The target is 4a-hydroxytetrahydrobiopterin dehydratase from Aquificaceae. Its site spans helix, strand and loop segments, and the binder is a nanobody, numbered sequentially along its chain.

Target sequence: MSAEGKPKVYTPEELKSILSELPEWKLQDGYLTREIRLKNFTQVMMLLNAIAYLAEAYWHHPDVCLGFKHMVIKLKTHELDAITERDCILAKEIERLISLYQSRQ

Starting nanobody: QVQLAESGGGLVQPGGSLRLSCSASGGYFSIIIMGWYRQAPGKQRELVASILMFKRAVTNYADSVKGRFTISRDNVEKRVYLEMNNLKPEDTAVYYCNAFEIGAEYWGQGTQVTVSS

Predicted starting complex, target first:
């Protein structure tokens, strides 16, 4: 993050390196996107609330679409119309939540 | 599956210019980055230039080509171009088109660029 509070916009090589660590995410319609299948609606709601907490803590908010047993998470930095450091940090934290949550079973 | 096709290589004298072109086909997917790498005989493949294929066109260049080479894109047609000016014998190599999407990287067959008197 820059000293002025604006998120870093990555060079192509920096972005390639970071996104290689997020193999379950895809770029769709300009959004860094993650689709997740879950066991039941309780898991969907619990994951949503955990993501909401992270979004408030980092002050960076994804678009989230919900189904009965699935969730689609979409990230971008709207003011820059770009994928930035904020998107990637939050995506990594969300991926940690998904991994921890799925390992409970 | 994405397939990449390069064109524009050839033989040129030192100080000359060439323009390489690369097009992606086989289904338009979430290609994020396209670029050019080169490999001279006996050397490792190295980045020449790369460009972001969505939103703002952020570029990166190898130090050895800055000011001489320019990468550009046609994001609608998923094409990239490399304008090579003031070519030097050390630029002689096979130039490979490269495309990256999350989870996959694609390479062209390569095009020979030879800079010789």
């Amino acid at each position: 993050m820059s000293a002025e509070g604006k998120p870093k916009v990555y060079t192509p090589e920096e972005l390639k390196s970071i996104l290689s660590e997020l193999p379950e995410w895809k770029l769709q319609d300009g959004y860094l996107t993650r689709e997740i299948r879950l066991k039941n609606f309780t898991q969907v709601m619990m994951l949503l609330n955990a993501i909401a907490y992270l979004a408030e803590a980092y002050w960076h908010h994804p678009d989230v679409c919900l189904g009965f047993k699935h969730m689609v998470i979409k990230l971008k930095t709207h003011e820059l119309d770009a994928i930035t450091e904020r998107d990637c940090i939050l995506a990594k934290e969300i991926e940690r939540l998904i991994s921890l949550y799925q390992s409970r079973q | 599956q994405v397939q990449l096709a390069e064109s524009g290589g050839g033989l040129v004298q030192p100080g000359g210019s060439l323009r390489l072109s690369c097009s992606a086909s086989g289904g338009y997917f979430s290609i994020i980055i396209m670029g050019w790498y080169r490999q001279a005989p006996g050397k490792q493949r190295e980045l020449v230039a790369s460009i972001l294929m969505f939103k703002r066109a952020v570029t990166n260049y190898a130090d050895s080509v800055k000011g001489r080479f320019t990468i550009s894109r046609d994001n609608v047609e998923k094409r990239v171009y490399l304008e090579m000016n003031n070519l030097k014998p050390e630029d002689t190599a096979v130039y490979y088109c490269n495309a990256f999407e999350i989870g996959a990287e694609y390479w062209g067959q390569g095009t020979q660029v030879t800079v010789s008197s």

The target offers a nonpolar patch, including Pro12, Leu15, Leu19, Leu27 and Ile83, alongside charged Glu13, Lys16 and Asp81. All structures, and all gains, losses or ties in binding, are computed rather than measured. Each candidate mutates the reference, meaning the best nanobody so far.

What happens with Ser30 to Arg, Ile33 to Tyr, Leu52 to Tyr and Val58 to Leu?

Prediction: The modelled interface deteriorates sharply, with no reliable pose. Ile33 and Leu52 both lie by target Pro12, so two tyrosines may crowd that spot.

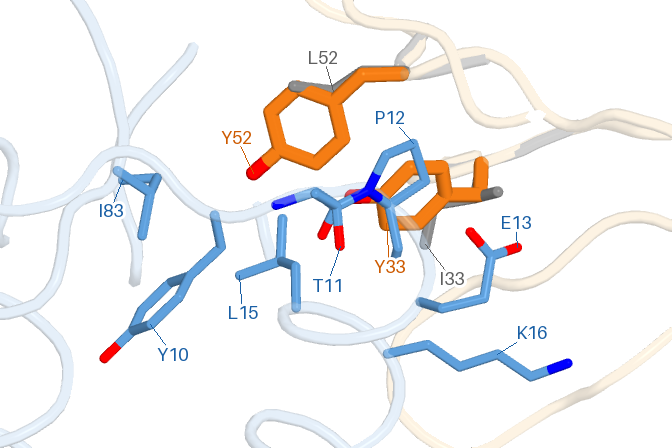
Ile33 to Tyr and Leu52 to Tyr overlaid near target Pro12 and Lys16, with old side chains gray, new ones orange and target residues blue. Only one of the repeated predictions is pictured each time, with dashes for its possible hydrogen bonds; a bond that most other predictions lack is treated as absent in the text.

How do Ser30 to Glu, Leu52 to Thr, Val58 to Ile and Glu105 to Asp fare?

Prediction: This candidate is predicted to bind better and becomes the reference. Where Ser30 only grazed target Leu27, Glu30 lies against target Leu27, Gln28 and Asp29, hydrogen-bonding to the aspartate's backbone despite their like charges. Thr52 and Ile58 firm up marginal contacts with target Pro12 and Val9, respectively, while Asp105 preserves the salt bridge to target Lys16. No single mutation can be credited.

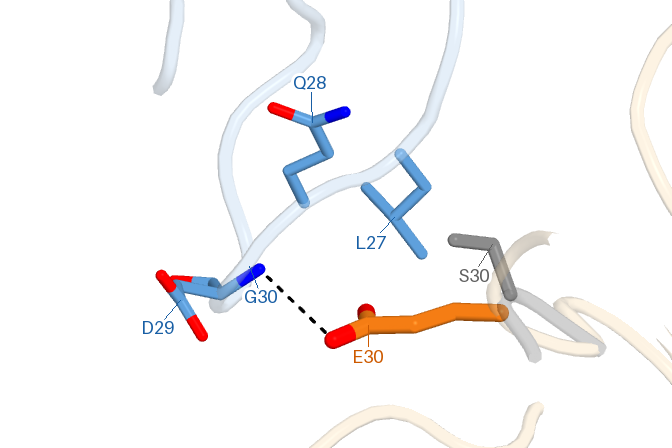
Ser30 to Glu beside target Leu27, Gln28 and Asp29.

What follows from Glu30 to Lys, Ile33 to Ser, Ser50 to Asp and Phe54 to Leu?

Prediction: Predicted binding is greatly reduced, and placement is uncertain. Ser50 hydrogen-bonds to target Glu13, which an aspartate could repel, and shrinking positions 33 and 54 probably sacrifices nonpolar contact.

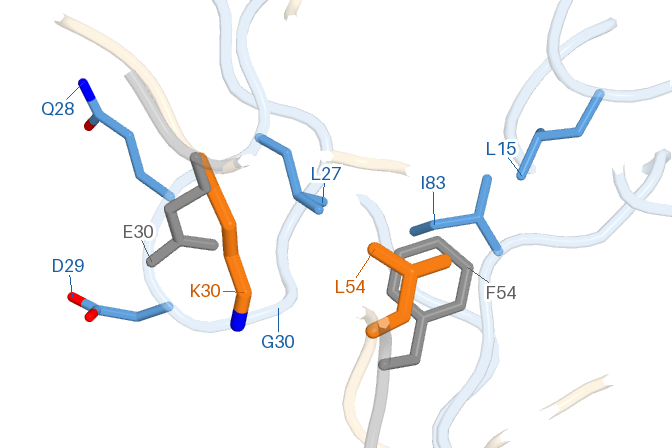
Glu30 to Lys and Phe54 to Leu overlaid near target Leu27 and Ile83.

What does Ile32 to Val do?

Prediction: The mutation is computed to be favorable and is carried forward. Valine keeps target Leu27 but gives up target Leu19, and binder Ile102 loses target Pro23. These losses do not explain the gain.

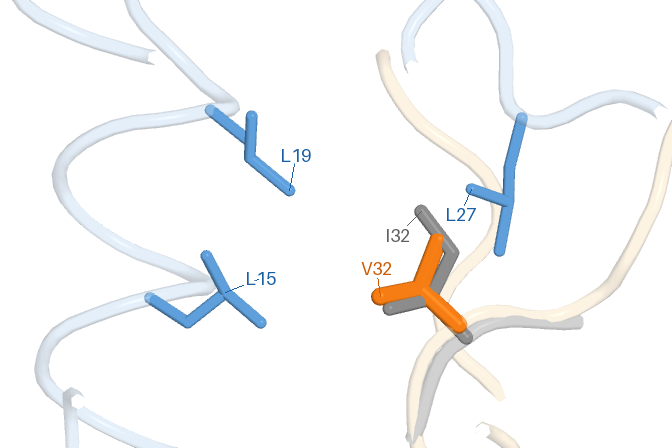
Ile32 to Val beside target Leu19 and Leu27.

What about Ile31 to His, Ser50 to Arg and Phe54 to Tyr?

Prediction: The candidate is predicted to bind far more weakly and lacks a dependable pose. Arginine may be too bulky where Ser50 meets target Pro12 and Glu13, and Tyr54 would bring a hydroxyl into nonpolar surroundings.

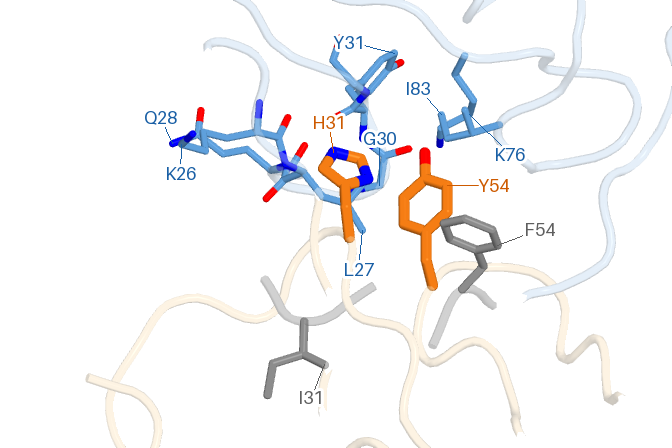
Phe54 to Tyr and Ile31 to His overlaid near target Leu27 and Ile83.

How does Arg56 to Ile compare?

Prediction: Predicted binding is essentially unchanged, so the reference keeps arginine. Either side chain only brushes target Leu80.

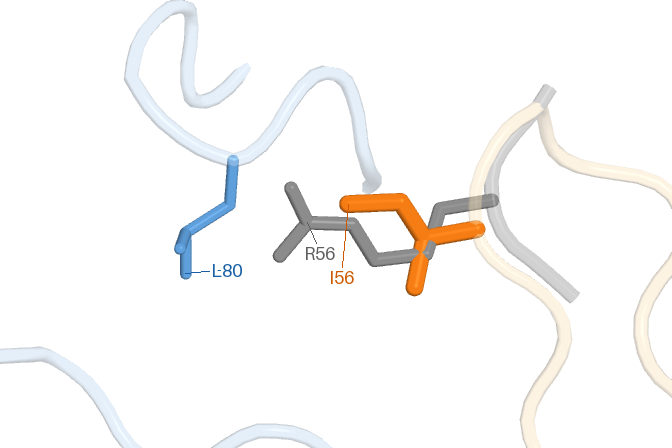
Arg56 to Ile beside target Leu80.

What comes of Phe29 to Leu, Ile58 to Met and Phe100 to Gly?

Prediction: The combination is computed to be strongly unfavorable, yielding no convincing complex. Glycine removes the ring resting on target Lys16 and Leu19, a plausible cost, though the other mutations may contribute.

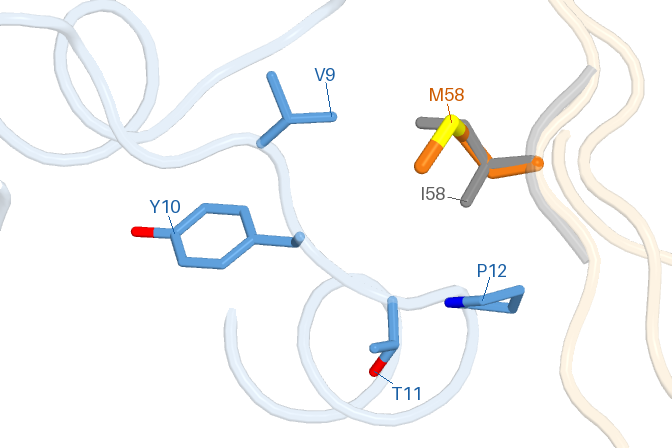
Ile58 to Met overlaid near target Val9 and Pro12.

What is the effect of Phe54 to Gly?

Prediction: The candidate is predicted to bind much worse and cannot be placed reliably. This lone mutation deletes a ring touching target Leu15, Leu27 and Ile83, suggesting that Phe54 is a hydrophobic anchor.

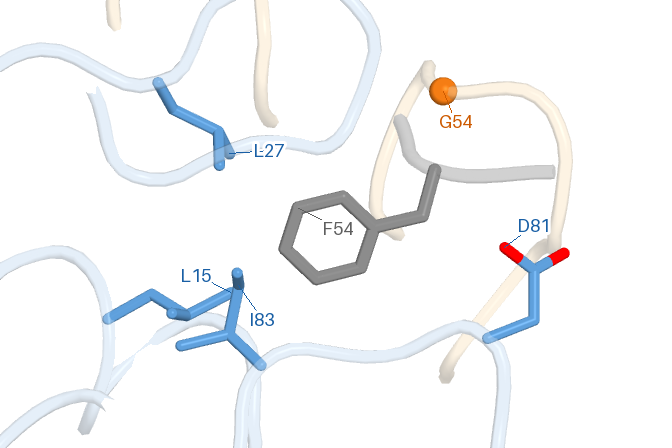
Phe54 to Gly beside target Leu15, Leu27 and Ile83.

How do Phe29 to Ile, Val32 to Met and Asn98 to Gln affect binding?

Prediction: Predicted binding is sharply reduced, with no clear pose. Methionine may be too long where Val32 meets target Leu27, consistent with valine outperforming isoleucine, but its effect is not isolated.

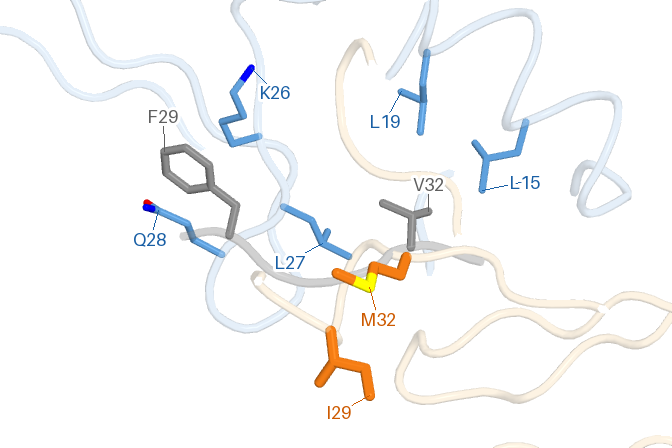
Val32 to Met and Phe29 to Ile overlaid near target Lys26 and Leu27.

What happens with Phe29 to Asp, Ile33 to Phe and Phe100 to Tyr?

Prediction: The candidate is predicted to bind more tightly and becomes the reference. Phe33 keeps isoleucine's partners, target Pro12 and Lys16, perhaps covering them more fully. Tyr100 retains target Lys16 but leaves target Leu19, which binder Val32 now reaches. The gain comes even though binder positions 29 and 30 lose their packing along target Lys26 to Gln28.

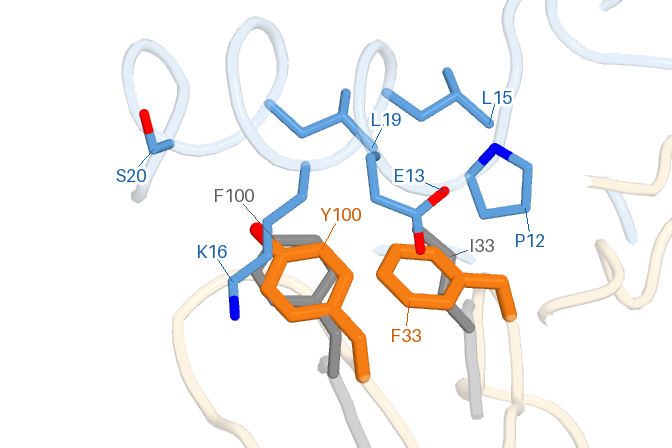
Ile33 to Phe and Phe100 to Tyr beside target Pro12, Lys16 and Leu19.

What about Glu30 to Trp, Lys55 to Arg and Tyr100 to Leu?

Prediction: The modelled interface deteriorates severely, leaving the pose unresolved. Losing the Tyr100 ring from target Lys16 could matter, as could disturbing the Lys55 contact with target Asp81.

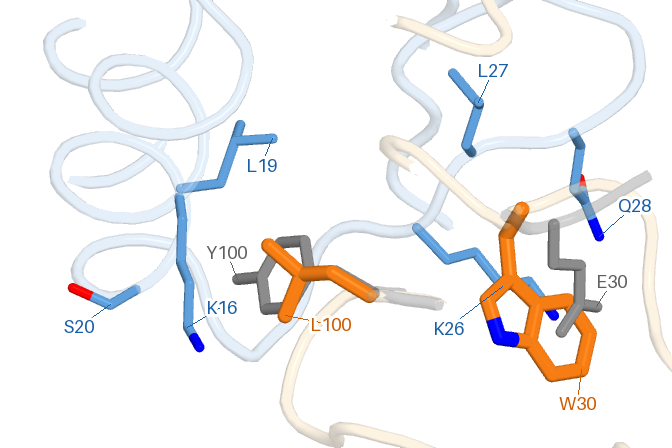
Glu30 to Trp and Tyr100 to Leu overlaid near target Lys16 and Leu27.

How do Ile58 to Leu, Tyr100 to His and Ile102 to Thr fare?

Prediction: Together they are computed to be highly unfavorable, with no trustworthy placement. Ile102 sits against target Leu19, Trp25 and Lys26, a surface that probably suits smaller, polar threonine less well.

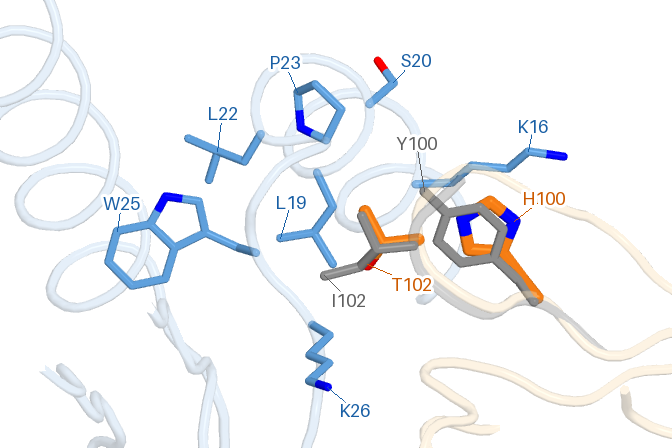
Ile102 to Thr and Tyr100 to His overlaid near target Leu19 and Trp25.

What follows from Ile58 to Leu, Ile102 to Phe and Asp105 to Val?

Prediction: The candidate is predicted to bind far worse, in a different pose. Val105 cannot form the salt bridge to target Lys16, and Phe102 lands on another surface, including target Ala50, Leu97 and Tyr101. New contacts need not mean a better interface.

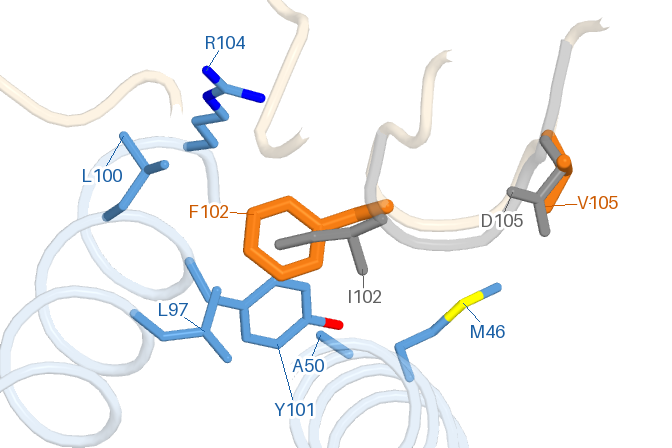
Ile102 to Phe and Asp105 to Val, with the reference overlaid on the candidate's pose, near target Leu97 and Tyr101.

What comes of Phe33 to Leu, Thr52 to Gly, Arg56 to Gly and Gly103 to Ser?

Prediction: Predicted binding is greatly reduced, and no credible pose emerges. In the reference, Thr52 meets target Pro12, while Arg56 now rests on target Leu80 and shares a backbone hydrogen bond with target Asp81. Two glycines may strip packing and loosen this loop.

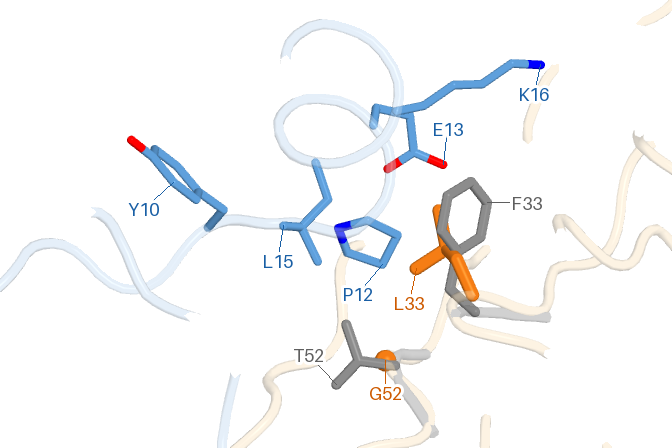
Phe33 to Leu and Thr52 to Gly overlaid near target Pro12 and Lys16.

How do Ile51 to Leu, Phe54 to Leu and Ile102 to Ala compare?

Prediction: The candidate is predicted to bind much more weakly. Leu54 keeps target Leu27 but loses target Leu15, Ala82 and Ile83, and Ala102 makes no lasting contact. Position 51 stays peripheral, so the two shrunken side chains are the likelier causes.

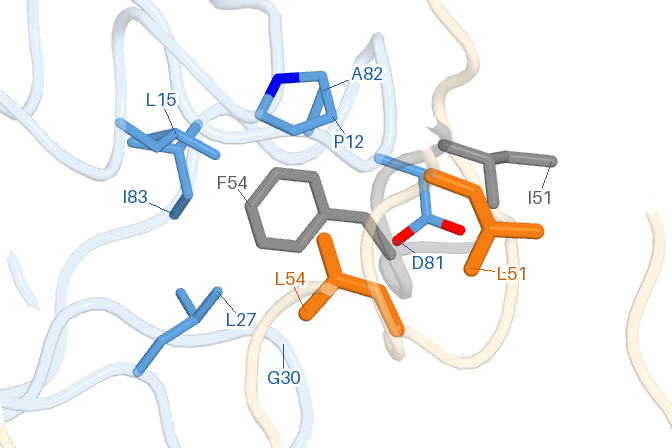
Phe54 to Leu and Ile51 to Leu beside target Pro12, Leu27 and Ile83.

What happens with Asp29 to Arg, Ser50 to Val, Tyr100 to Phe and Ile102 to Leu?

Prediction: The modelled interface deteriorates greatly, without a settled pose. Valine lacks the Ser50 hydroxyl for bonding to target Glu13, one possible cause among several.

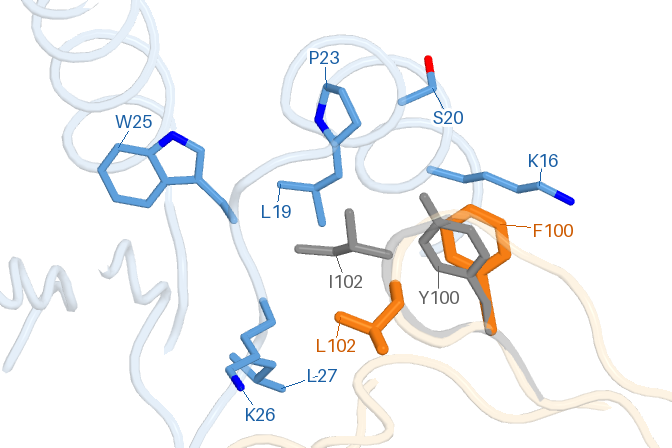
Ile102 to Leu and Tyr100 to Phe overlaid near target Lys16 and Trp25.

What does the binder's Asp29 to Phe mutation do?

Prediction: This reversal is computed to be strongly unfavorable. Aspartate only skims the target, and phenylalanine finds no stable contact, while binder Val32 loses target Leu19 and binder Phe54 loses target Ala82 and Ile83. Earlier references carried Phe29, so the effect seems indirect and dependent on context.

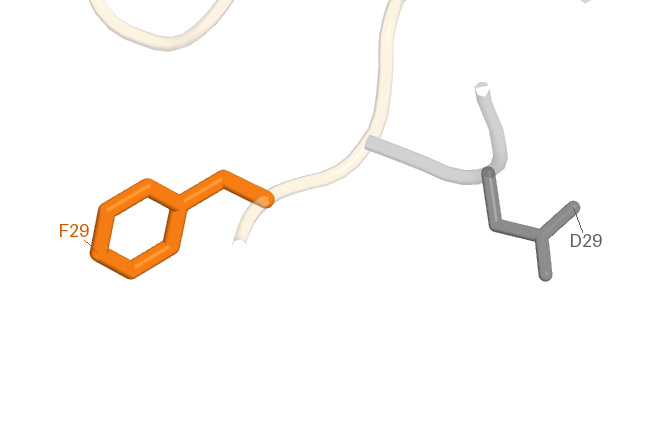
Binder Asp29 to Phe, with the reference overlaid on the candidate's pose.

What is the effect of Phe33 to Leu?

Prediction: The candidate is predicted to bind worse. Leucine still touches target Pro12 and Lys16, so the partners alone do not explain it; a broad, flat ring may simply fit them better.

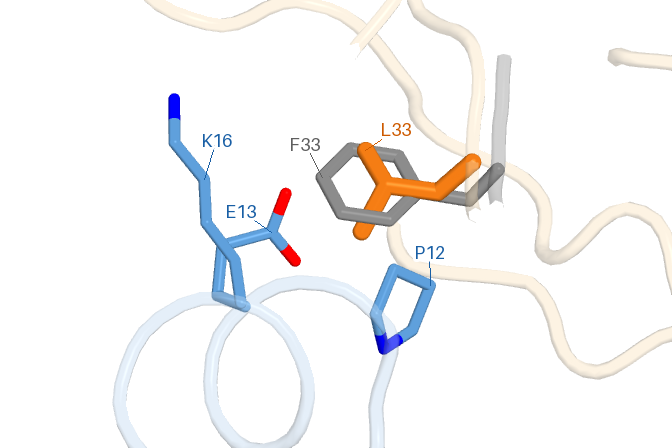
Phe33 to Leu beside target Pro12, Glu13 and Lys16.

The best design carries Phe29 to Asp, Ser30 to Glu, Ile32 to Val, Ile33 to Phe, Leu52 to Thr, Val58 to Ile, Phe100 to Tyr and Glu105 to Asp. Its interface is confidently modelled, and it is predicted to bind far better than the start.

Final nanobody: QVQLAESGGGLVQPGGSLRLSCSASGGYDEIVFMGWYRQAPGKQRELVASITMFKRAITNYADSVKGRFTISRDNVEKRVYLEMNNLKPEDTAVYYCNAYEIGADYWGQGTQVTVSS

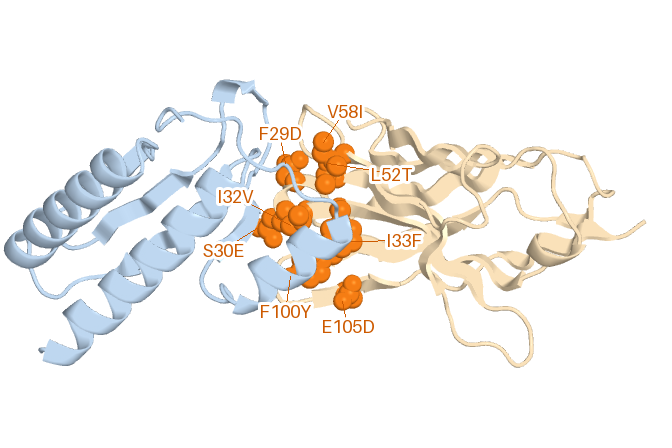
The final complex, with the target pale blue, the binder pale orange and mutated side chains as orange spheres.

For this target, the predictions favor well-fitted nonpolar side chains. Single mutations support Phe54 on target Leu15, Leu27 and Ile83, Phe33 on target Pro12 and Lys16, and compact Val32 by target Leu27. They also favor aspartate over phenylalanine at binder position 29 in the final setting.

Contacts and combined mutations suggest, less firmly, keeping Ile102 on target Leu19 and Trp25, Ile58 on target Val9, and small Thr52 on target Pro12. Target Glu13 appears to want hydrogen-bond partners such as Ser50 and Asn60, and target Lys16 an aromatic ring at binder position 100 and an acid at 105. The predictions disfavor shrinking binder Phe33 or Phe54 and, in combinations, replacing Ser50 or Ile102.